User: I'd like to learn what makes an antibody bind one particular target better. The target is a CBS domain-containing protein from bacteria, and its sequence is MTRSVRSLLRRPVVAVESTATLADADAALRSDGLEAVAVVRDGRLVGLVTADDLVAARPSAATTLSIGEINGALATIPIQSIMRRDIATIAPDTPIAEAARLLRDGSGPLAVLEGGDLVGLVGTADLLPELEQPEPF
The binder is an antibody Fv, and its starting sequences, VH and VL, are VH: EVQLVESGGGLVKPGGSLKLSCAASGFTFSKSAMSWVRQTPEKRLEWVAMIGAHQGKEYYPDSVKGRFTISRDNAKNTLYLQMSSLRSEDTAMYYCARDENNMFFAYWGQGTLVTVSS VL: DIQMTQSPASQSASLGESVTITCLASQTISFSIAWYQQKPGKSPQLLIYAAILLADGVPSRFSGSGSGTKFSFKISSLQAEDFVSYYCQQYNETPYTFGGGTKLEIK

Computed backbone of the complex, before any changes:
Amino acid sequence: MTRSVRSLLRRPVVAVESTATLADADAALRSDGLEAVAVVRDGRLVGLVTADDLVAARPSAATTLSIGEINGALATIPIQSIMRRDIATIAPDTPIAEAARLLRDGSGPLAVLEGGDLVGLVGTADLLPELEQPEPF
Amino acid sequence: EVQLVESGGGLVKPGGSLKLSCAASGFTFSKSAMSWVRQTPEKRLEWVAMIGAHQGKEYYPDSVKGRFTISRDNAKNTLYLQMSSLRSEDTAMYYCARDENNMFFAYWGQGTLVTVSS
Amino acid sequence: DIQMTQSPASQSASLGESVTITCLASQTISFSIAWYQQKPGKSPQLLIYAAILLADGVPSRFSGSGSGTKFSFKISSLQAEDFVSYYCQQYNETPYTFGGGTKLEIK
């Protein structure tokens, strides 16, 4: 029997509100060692943020901003103003092999939707143990 | 370096059709959302279409919905805009743009001119 | 649709002065505004996103401020190359909409 993405899902789903700050999203990523966090508004998926996205949003070292001004921007800007809105989605019954192919092709992280509800995120790290286990047959 | 090169503009009569192309290089085209943005003779900027990198989702403002179709060919690193039922108000410079994660445009082509005139 | 009202439509200034351009959104767009520069005969170039963040390679004399419905774009210590056109754009929701532009002219 082919295993599906449902077997990979964490509980509960880790998400931030679209109005959460860049600093809040960074804290959420660090607290669980996550590759990405989902962004929600009114319980619906509206975006996705990775650690790399937050690094790209930080003021560059060439700026004349002080450290205090940089930290102030991170605590002020809501995640919805820098998040990814073009997100690959899959169903929980999607085979793990298909999710692995999508991630290999650079479509990740993948949002898992069931009936329009966000039920998980799948990144490459979630698949490494499964890729080491050959399919039964 | 990111490069976007539009082509296919020209003179067309009202009610006519035209297909624009945008050749992309210097980035992984298949991972980027792409947009068309036009600038009218009055210098107004208008977004006219977007296509996602993932699962091919297309978005249009009401002004062109049903008349314009955005598409992409990832094997050729090319973005397209099929325009039909053209009107005089569609006269503009049409820019291809790489859509950054937040629906703003860090990279633009040089544009291709579309003139809709009797 | 969200309307962006940009003012002034044109502005004269001298080298070394500072200027401020304003965009008003017809409804809240939070911080979801970008600012562009457009030189004659060229395509727009991104300067600022998320209301206040400078795009890569943009000089620090450019800055943005505001949130919600009122936004400002400022150029400090104007250089000769700055006397071109500027546009704001909201990206809070589709359709993306632009301000009408500001042409900055040297006195």
């Amino acid at each position: 029997m082919t295993r599906s993405v449902r077997s990979l899902l964490r509980r509960p789903v880790v998400a931030v509100e679209s109005t959460a700050t860049l600093a809040d999203a960074d804290a959420a990523l660090r607290s669980d060692g996550l590759e990405a966090v989902a962004v929600v508004r009114d319980g619906r998926l509206v975006g996705l943020v990775t650690a790399d996205d937050l690094v790209a949003a930080r003021p560059s070292a060439a700026t004349t901003l002080s450290i205090g001004e940089i930290n102030g921007a991170l605590a002020t800007i809501p995640i919805q103003s820098i998040m990814r809105r073009d997100i690959a989605t899959i169903a929980p019954d999607t085979p793990i092999a298909e999710a692995a192919r999508l991630l290999r092709d650079g479509s990740g992280p993948l949002a898992v939707l069931e009936g329009g509800d966000l039920v998980g995120l799948v990144g490459t790290a979630d698949l490494l143990p499964e890729l080491e286990q050959p399919e039964p047959f | 370096e990111v490069q976007l090169v539009e082509s296919g503009g020209g003179l067309v009569k009202p009610g006519g059709s035209l297909k624009l192309s945008c050749a992309a290089s210097g980035f992984t085209f298949s991972k980027s959302a792409m947009s068309w943005v036009r600038q009218t003779p009055e210098k107004r900027l208008e977004w006219v279409a977007m296509i996602g990198a993932h699962q091919g989702k297309e978005y249009y403002p009401d002004s062109v919905k049903g008349r314009f179709t955005i598409s992409r060919d990832n094997a050729k690193n090319t973005l397209y805009l099929q325009m039909s039922s053209l009107r005089s108000e569609d006269t503009a410079m049409y820019y291809c743009a790489r859509d950054e994660n937040n629906m703003f445009f860090a990279y633009w082509g040089q544009g291709t001119l579309v003139t809709v005139s009797s | 649709d969200i309307q962006m009202t940009q003012s002034p439509a044109s502005q004269s200034a001298s080298l070394g002065e500072s200027v401020t351009i304003t965009c008003l959104a017809s409804q809240t767009i939070s911080f979801s505004i970008a600012w562009y520069q457009q030189k004659p005969g060229k395509s727009p170039q991104l300067l600022i996103y998320a209301a206040i963040l400078l795009a890569d390679g943009v000089p620090s004399r450019f800055s943005g401020s505001g949130s919600g419905t009122k936004f400002s774009f400022k150029i400090s210590s104007l250089q000769a190359e700055d006397f071109v056109s500027y546009y704001c754009q909201q990206y809070n929701e589709t359709p993306y909409t632009f301000g009408g532009g500001t042409k900055l002219e040297i006195k």
Where does it sit?

Model: Across a patch of helix and loop. In the starting model, VL covers target residues Ala57, Ala73 and Thr76 to Ile82, a largely nonpolar stretch with polar Gln80 and Ser81 in it. VH covers Arg84 to Thr89, where charged Arg84, Arg85 and Asp86 sit beside Ile87 and Ala88, and also reaches Gly106 and Ser107. Residues are numbered sequentially along each chain, not by an antibody scheme. Everything here, structures and binding effects alike, is computed; none of it has been measured. The starting design is our first template, and a candidate replaces it only if it is predicted to bind better.

User: Take the candidate VH Q55N + VL Y49Q + VL L53V. Is it an upgrade over the template for binding?

Model: No, it's a predicted downgrade, so the template stays. In CDR-H2, Gln55's side chain hydrogen-bonds to the backbone of target Thr89; Asn55 instead makes a backbone hydrogen bond to Asp86. VL Tyr49, a framework residue, packs on Ile82, and Gln49 has no steady contact. Leu53 in CDR-L2 packs on Ala57 and Ile77, while Val53 only grazes Ala57, Arg58 and Pro59. VH Asn102 picks up Arg85. A likely reason is that a polar Gln and a smaller Val cover less of the nonpolar surface, though the three mutations can't be separated.

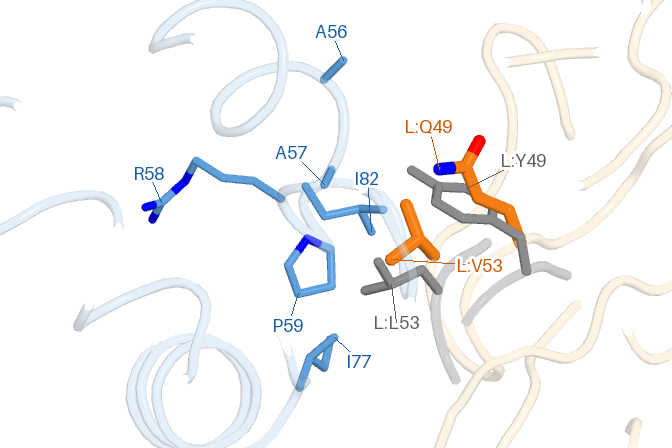
VL L53V and Y49Q near target residues Ala57, Ile77 and Ile82, with the old side chains in gray, the new ones in orange and the target's residues in blue. Only one of the repeated predictions is pictured each time, with dashes for its possible hydrogen bonds; the discussion ignores those that don't recur across predictions.

User: Next, VL Y49M + VL Y91L. Does that leave binding unchanged?

Model: No, binding is predicted to go down, and by a lot. The template stays. Tyr49 packs on Ile82. Tyr91, in CDR-L3, does more: its side chain bonds to the backbone of Ser81 and packs on that residue, and its own backbone bonds to Arg85. The candidate has no reliable predicted pose, so there are no new contacts to compare. One inference is that Leu91, which has no polar group on its side chain, can't replace Tyr91's bond to Ser81. How much Y49M adds to the damage is unknown.

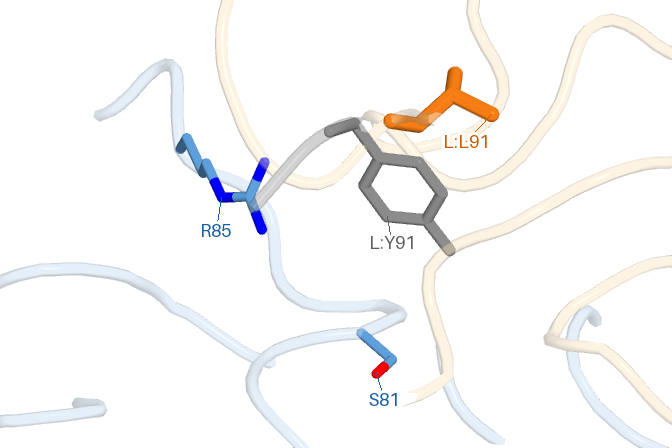
VL Y91L beside target residues Ser81 and Arg85.

User: If we swap in VL F31V + VL N92A, does the binder hold onto the target any differently?

Model: Yes, it's predicted to lose hold, and the template is kept. Phe31 in CDR-L1 packs on Thr76 and Pro78; Val31 keeps only Pro78. Asn92 in CDR-L3 has just a loose contact with Gln80 and Arg85, and Ala92 keeps a loose one with Arg85 alone. Nearby, VL Ser32 loses its hydrogen bond to Ser81. VH gains something, with Asn101 bonding to the backbone of Ile82 and Asn102 packing on Arg85, but that doesn't rescue the candidate. Val is smaller than Phe, which probably explains the thinner cover at position 31.

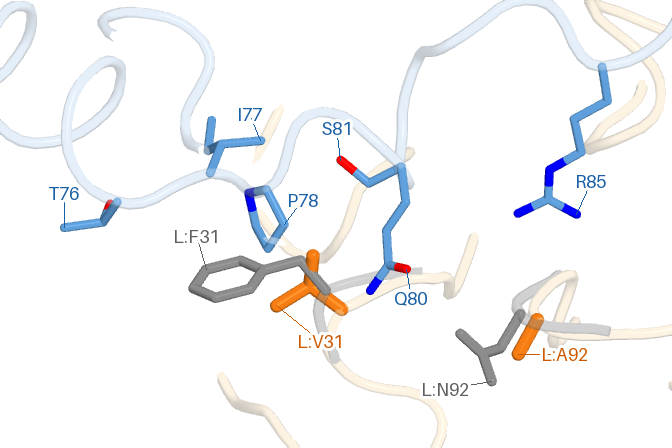
VL F31V and N92A near target residues Thr76, Pro78, Gln80 and Arg85.

User: Would you expect VH H54N + VL I52W + VL Y91E to help this binder engage the target?

Model: No, it should hinder engagement badly, according to the predictions, so the template stays. In the template, VH His54 in CDR-H2 packs on Asp86, Ile87, Ala88 and Ser107, VL Ile52 in CDR-L2 packs on Ala73 and Ile77, and VL Tyr91 holds Ser81 and Arg85 as before. The model can't place this candidate reliably, so its contacts don't say which mutation does the harm. It is the second candidate without Tyr91 to do very poorly, but each time something else changes too.

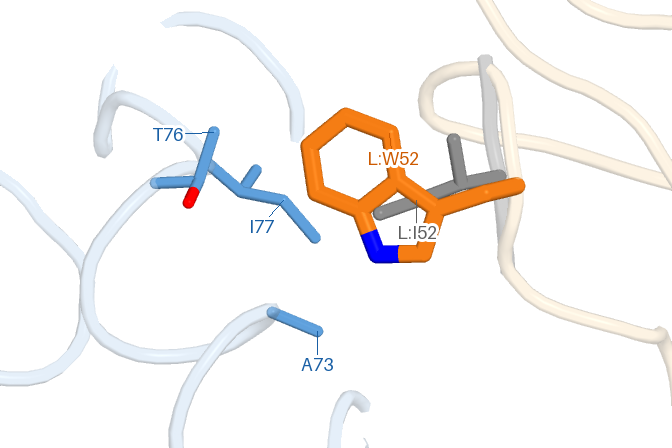
VL I52W, laid onto the earlier design's pose, near target residues Ala73, Thr76 and Ile77.

User: Where does VH G52L + VH F104W + VL F31M land relative to the template?

Model: Above it, by prediction, so this candidate becomes the new template. In CDR-H2, Gly52 barely meets Asp86, while Leu52 packs on it. In CDR-H3, Phe104 has no steady contact, and Trp104 packs on Ile82. VL Met31 packs on Thr76, Ile77 and Pro78, one residue more than Phe31, and its backbone bonds to Ser81. The price is VH Gln55's bond to the backbone of Thr89. Plausibly, the larger Trp and the Met cover more nonpolar surface, but the gain belongs to the set of three.

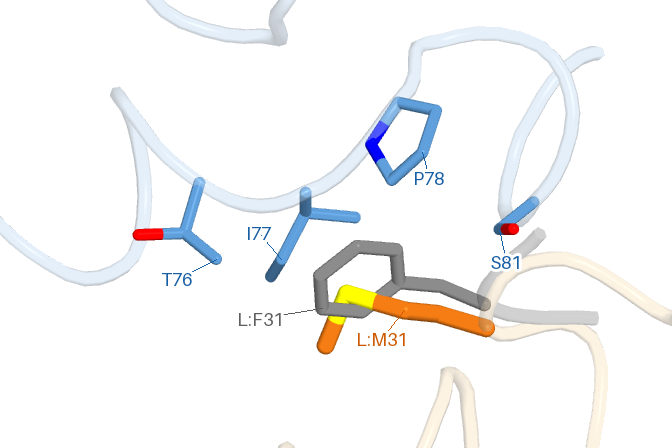
VL F31M near target residues Thr76, Ile77, Pro78 and Ser81.

User: On that new template, is VH Q55N + VL S32L an upgrade?

Model: No, it's a predicted downgrade, and the template stays. VH Gln55 now has only light contact with Ile87 and Thr89, and Asn55 has nothing steady. VL Ser32 in CDR-L1 bonds to Ser81 through both backbone and side chain; Leu32 packs on Gln80 and Ser81 without either bond. Two neighbouring backbone bonds also go, Met31's to Ser81 and Asn92's to Arg85. Leu's nonpolar side chain can't replace Ser's hydrogen bond, which may be part of the story, but the shorter Asn55 could matter too.

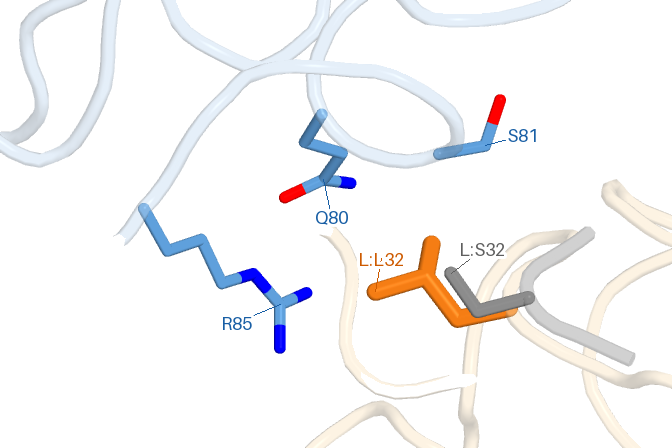
VL S32L near target residues Gln80, Ser81 and Arg85.

User: Does VH H54R + VL M31Y + VL S32L leave binding unchanged?

Model: No, binding is predicted to go down, and the template is kept. Arg54 looks good by itself: it keeps the backbone bond to Asp86 and the packing on Asp86, Ile87 and Ala88, then adds a salt bridge with Asp86 and a side-chain bond to the backbone of Ser107. The losses are on the VL side. Tyr31 no longer packs on Ile77 or bonds to Ser81, and Leu32 again lacks Ser32's bonds. Tyr91 stops packing on Ser81, and Asn92 loses Arg85. Since Arg's positive charge suits Asp86, I'd infer that the trouble lies in VL, though no candidate tests that alone.

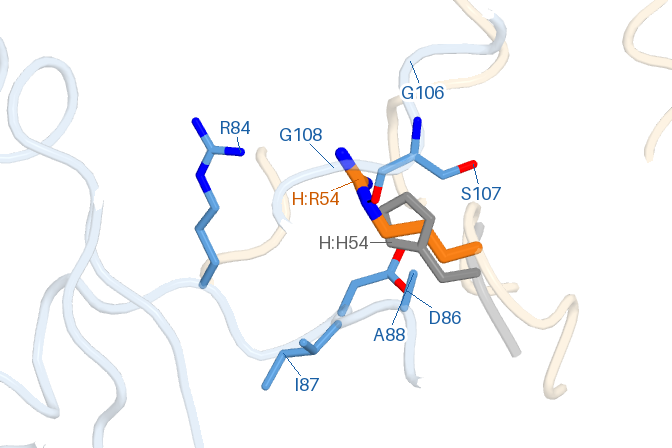
VH H54R near target residues Asp86, Ile87, Ala88 and Ser107.

User: If we swap in VH K31T + VH A53H + VH H54Y, does the binder hold on any differently?

Model: Not really; the prediction is about the same as before, so the template stays. In CDR-H1, Lys31 packs on Gly106 and its side chain bonds to that residue's backbone; Thr31 only packs. His53 keeps Ala53's backbone bond to Asp86 and adds a side-chain bond and packing there. Tyr54 also keeps its backbone bond to Asp86, but its packing shifts from Asp86 and Ser107 towards Thr89, whose backbone it also bonds. The gains and losses seem to cancel.

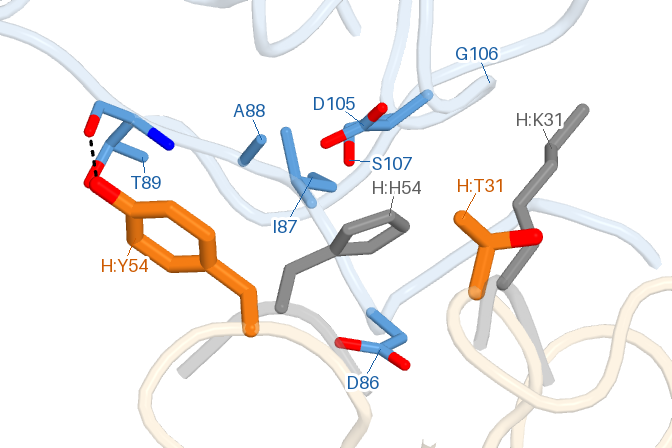
VH H54Y and K31T near target residues Asp86, Thr89, Gly106 and Ser107.

User: Would you expect VH K31Q + VH N102A to help the binder engage the target?

Model: Yes, it should help, according to the predictions, and this candidate becomes the new template. Gln31 gives up Lys31's bond to the backbone of Gly106 but still packs there. It also bonds to the backbone of Asp105 and to Ser107, and packs on Ser107. In CDR-H3, Asn102 barely meets Arg84, whereas Ala102 packs on Ile82 and forms a backbone-to-backbone bond with Met83. Next to it, Asn101 gains a bond to Asp53. A small nonpolar residue plausibly suits Ile82 better than polar Asn does, but the two mutations aren't tested apart.

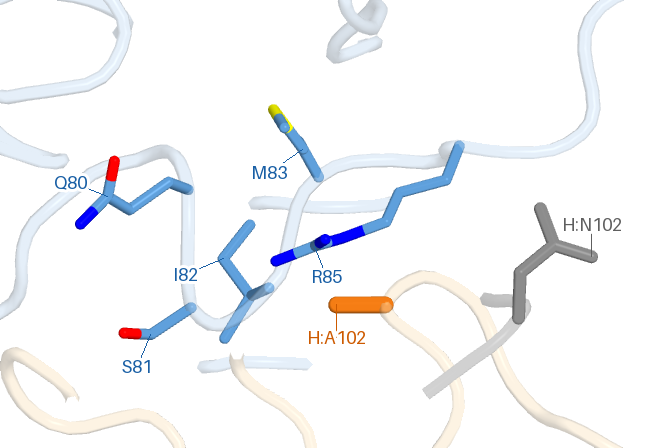
VH N102A near target residues Ile82, Met83 and Arg85, with the old binder laid onto the new pose.

User: Where does VL A50M + VL L53W land relative to this template?

Model: Far below it, by prediction, so the template stays. Both positions are in CDR-L2, and both new residues gain contacts. Ala50 only brushes Ile77, Ser81 and Ile82, while Met50 packs on Ala57, Ser81 and Ile82. Trp53 packs on Pro59, Leu65, Ala73 and Ile77 and bonds to the backbone of Ala57. Meanwhile, Met31 loses Thr76, Ser32 loses its backbone bond to Ser81, and Tyr49 loses Ile82. My inference is that the added bulk disturbs neighbours that were already well placed.

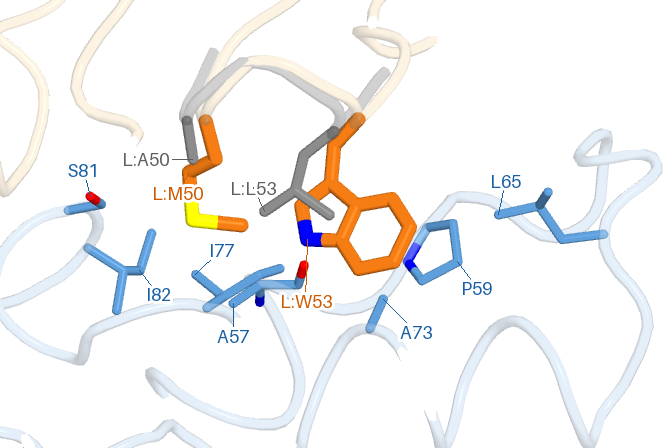
VL L53W and A50M near target residues Ala57, Pro59, Leu65, Ala73 and Ile77.

User: Is VH S30R + VH H54N + VH M103F an upgrade over the template?

Model: No, it's a sideways move in the predictions, and the template stays. Ser30 in CDR-H1 has no steady contact; Arg30 packs on Asp105 and bonds to its backbone, but Gln31 loses its own bond there. Asn54 keeps the backbone bond to Asp86 and adds side-chain bonds to it, while giving up Ser107. In CDR-H3, Phe103 keeps Met103's packing on Arg85 and extends it to Asp86. The new contacts seem mostly to replace old ones.

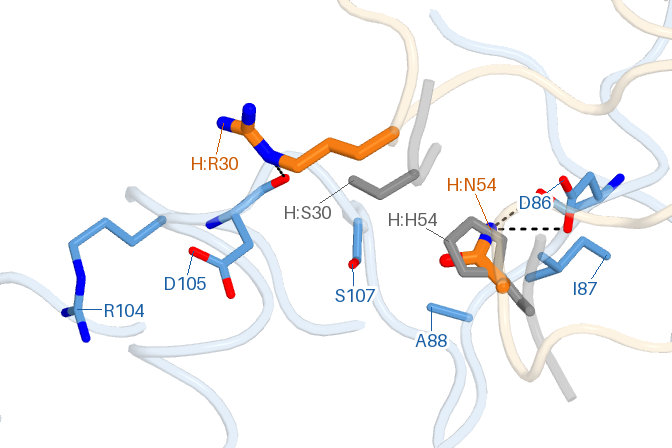
VH H54N and S30R near target residues Asp86, Ile87, Asp105 and Ser107.

User: Does VL S30Y + VL A50L + VL Y91N leave binding unchanged?

Model: No, binding is predicted to go down sharply, so the template stays. Ser30 in CDR-L1 hydrogen-bonds to Gln80; Tyr30 packs on Thr19, Pro78 and Gln80 instead. Leu50 packs on Ile77, Ser81 and Ile82, which Ala50 only brushes. Asn91 loses Tyr91's packing on Ser81 and its bond to that backbone, keeping just a backbone bond to Arg85. On VH, Asn101 loses Asp53 and Gln31 loses Gly106. Asn is smaller than Tyr and not aromatic, a likely reason for the lost packing, but the other two mutations may share the blame.

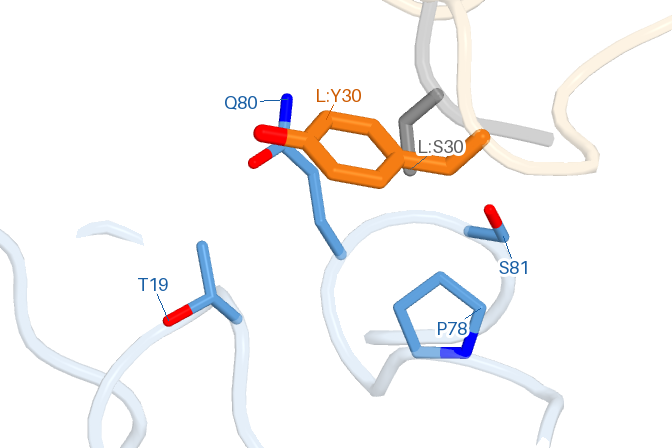
VL S30Y near target residues Thr19, Pro78, Gln80 and Ser81.

User: If we swap in VH S30R + VL S32I, does the binder hold on any differently?

Model: Not really; it's predicted to be about the same, and the template is kept. Arg30 again bonds to the backbone of Asp105. Ile32 packs on Gln80 and Ser81 but loses both of Ser32's bonds to Ser81, much as Leu32 did. Tyr91 trades its packing on Ser81 for a backbone bond to Arg85, which VH Ala102 now packs on. So losing Ser32's bonds need not cost binding overall, unless Arg30 is making up for it.

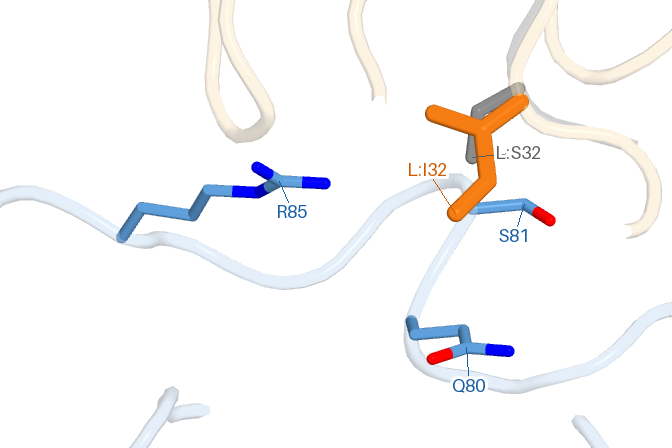
VL S32I near target residues Gln80, Ser81 and Arg85.

User: Would you expect VH A102L + VH W104L + VL M31F to help the binder engage the target?

Model: No, it should hinder engagement, the predictions say, and the template stays. VL Phe31 packs on Thr76, Ile77 and Pro78, just as Met31 does. The losses are in CDR-H3: Leu102 still packs on Ile82 but drops the backbone bond to Met83, Leu104 loses Trp104's packing on Ile82, and Asn101 loses its bonds to Asp53, Ile82 and Arg85. Leu is smaller than Trp, which probably explains the lost contact at 104.

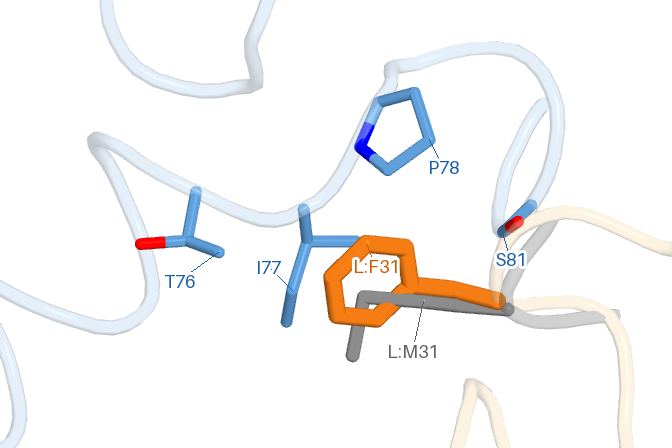
VL M31F near target residues Thr76, Ile77, Pro78 and Ser81.

User: Where does VH Q31Y + VH L52K land relative to the template?

Model: Far below it, by prediction, so the template stays. Tyr31 bonds to the backbones of Asp105 and Gly106 and packs on both, but loses Ser107. Lys52 still packs on Asp86 and adds a bond to the backbone of Arg85. Elsewhere, His54 loses its backbone bond to Asp86, Asn101 loses Asp53 and Ala102 loses Ile82. Lys brings a positive charge close to Arg85, which may hurt, but the contacts don't fully explain so large a drop.

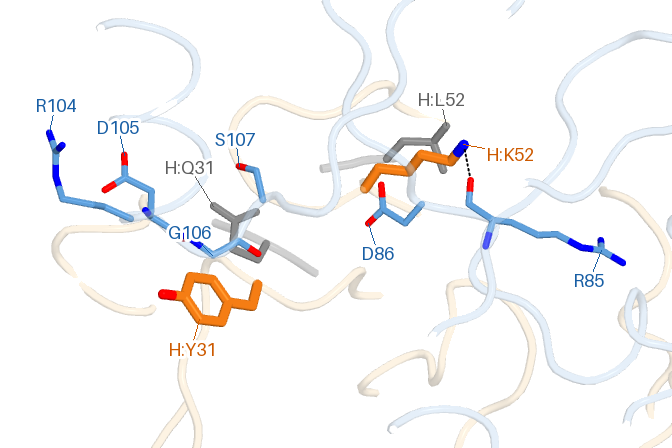
VH Q31Y and L52K near target residues Arg85, Asp86, Asp105, Gly106 and Ser107.

User: So which design comes out best overall?

Model: The current template, which carries VH K31Q + G52L + N102A + F104W and VL F31M. It is predicted to bind far better than the starting design, and its sequences, VH and VL, are VH: EVQLVESGGGLVKPGGSLKLSCAASGFTFSQSAMSWVRQTPEKRLEWVAMILAHQGKEYYPDSVKGRFTISRDNAKNTLYLQMSSLRSEDTAMYYCARDENAMWFAYWGQGTLVTVSS VL: DIQMTQSPASQSASLGESVTITCLASQTISMSIAWYQQKPGKSPQLLIYAAILLADGVPSRFSGSGSGTKFSFKISSLQAEDFVSYYCQQYNETPYTFGGGTKLEIK

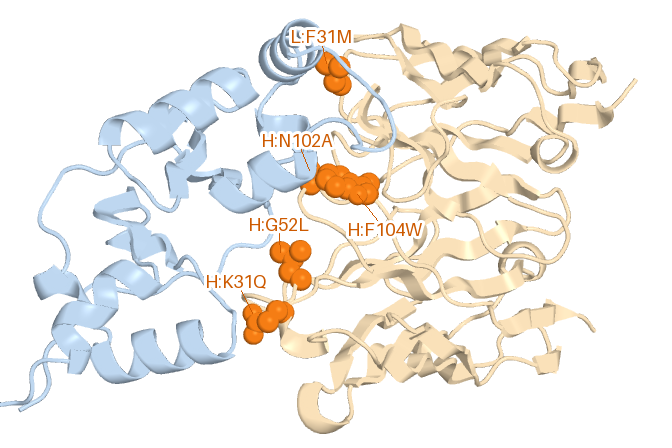
The whole final complex, with the target in pale blue, the binder in pale orange and the side chains that differ from the start as orange spheres.

User: What does this target want from a binder, then?

Model: On the VL side, the predictions favor medium-sized nonpolar side chains over Ala57, Ala73 and Thr76 to Pro78: Met at 31, Ile at 52 and Leu at 53. Phe31 makes similar contacts, while Val31 and Tyr31 appear only in weaker candidates. Tyr91 is best left alone, since all three candidates that replace it fall far short, though never as its only change. Tyr49 on Ile82 also looks worth keeping. Avoid bulk at 50 and 53, with the same caution about combined mutations. Position 32 is less clear: Leu appears in two losing sets, Ile in one that holds level.

On the VH side, the predictions favor Gln31 for Asp105 to Ser107, Leu52 beside Asp86, and Ala102 with Trp104 on Ile82. Gln55 seems better than Asn, which appears only in losing sets. Position 54 looks tolerant, as Tyr and Asn each appear in a candidate that holds level. Arg30 adds contact with Asp105 but no predicted gain.

The broader lesson is that a new contact helps only if its neighbours keep theirs. Several candidates gain packing or hydrogen bonds at the mutated residue and are still predicted to bind worse.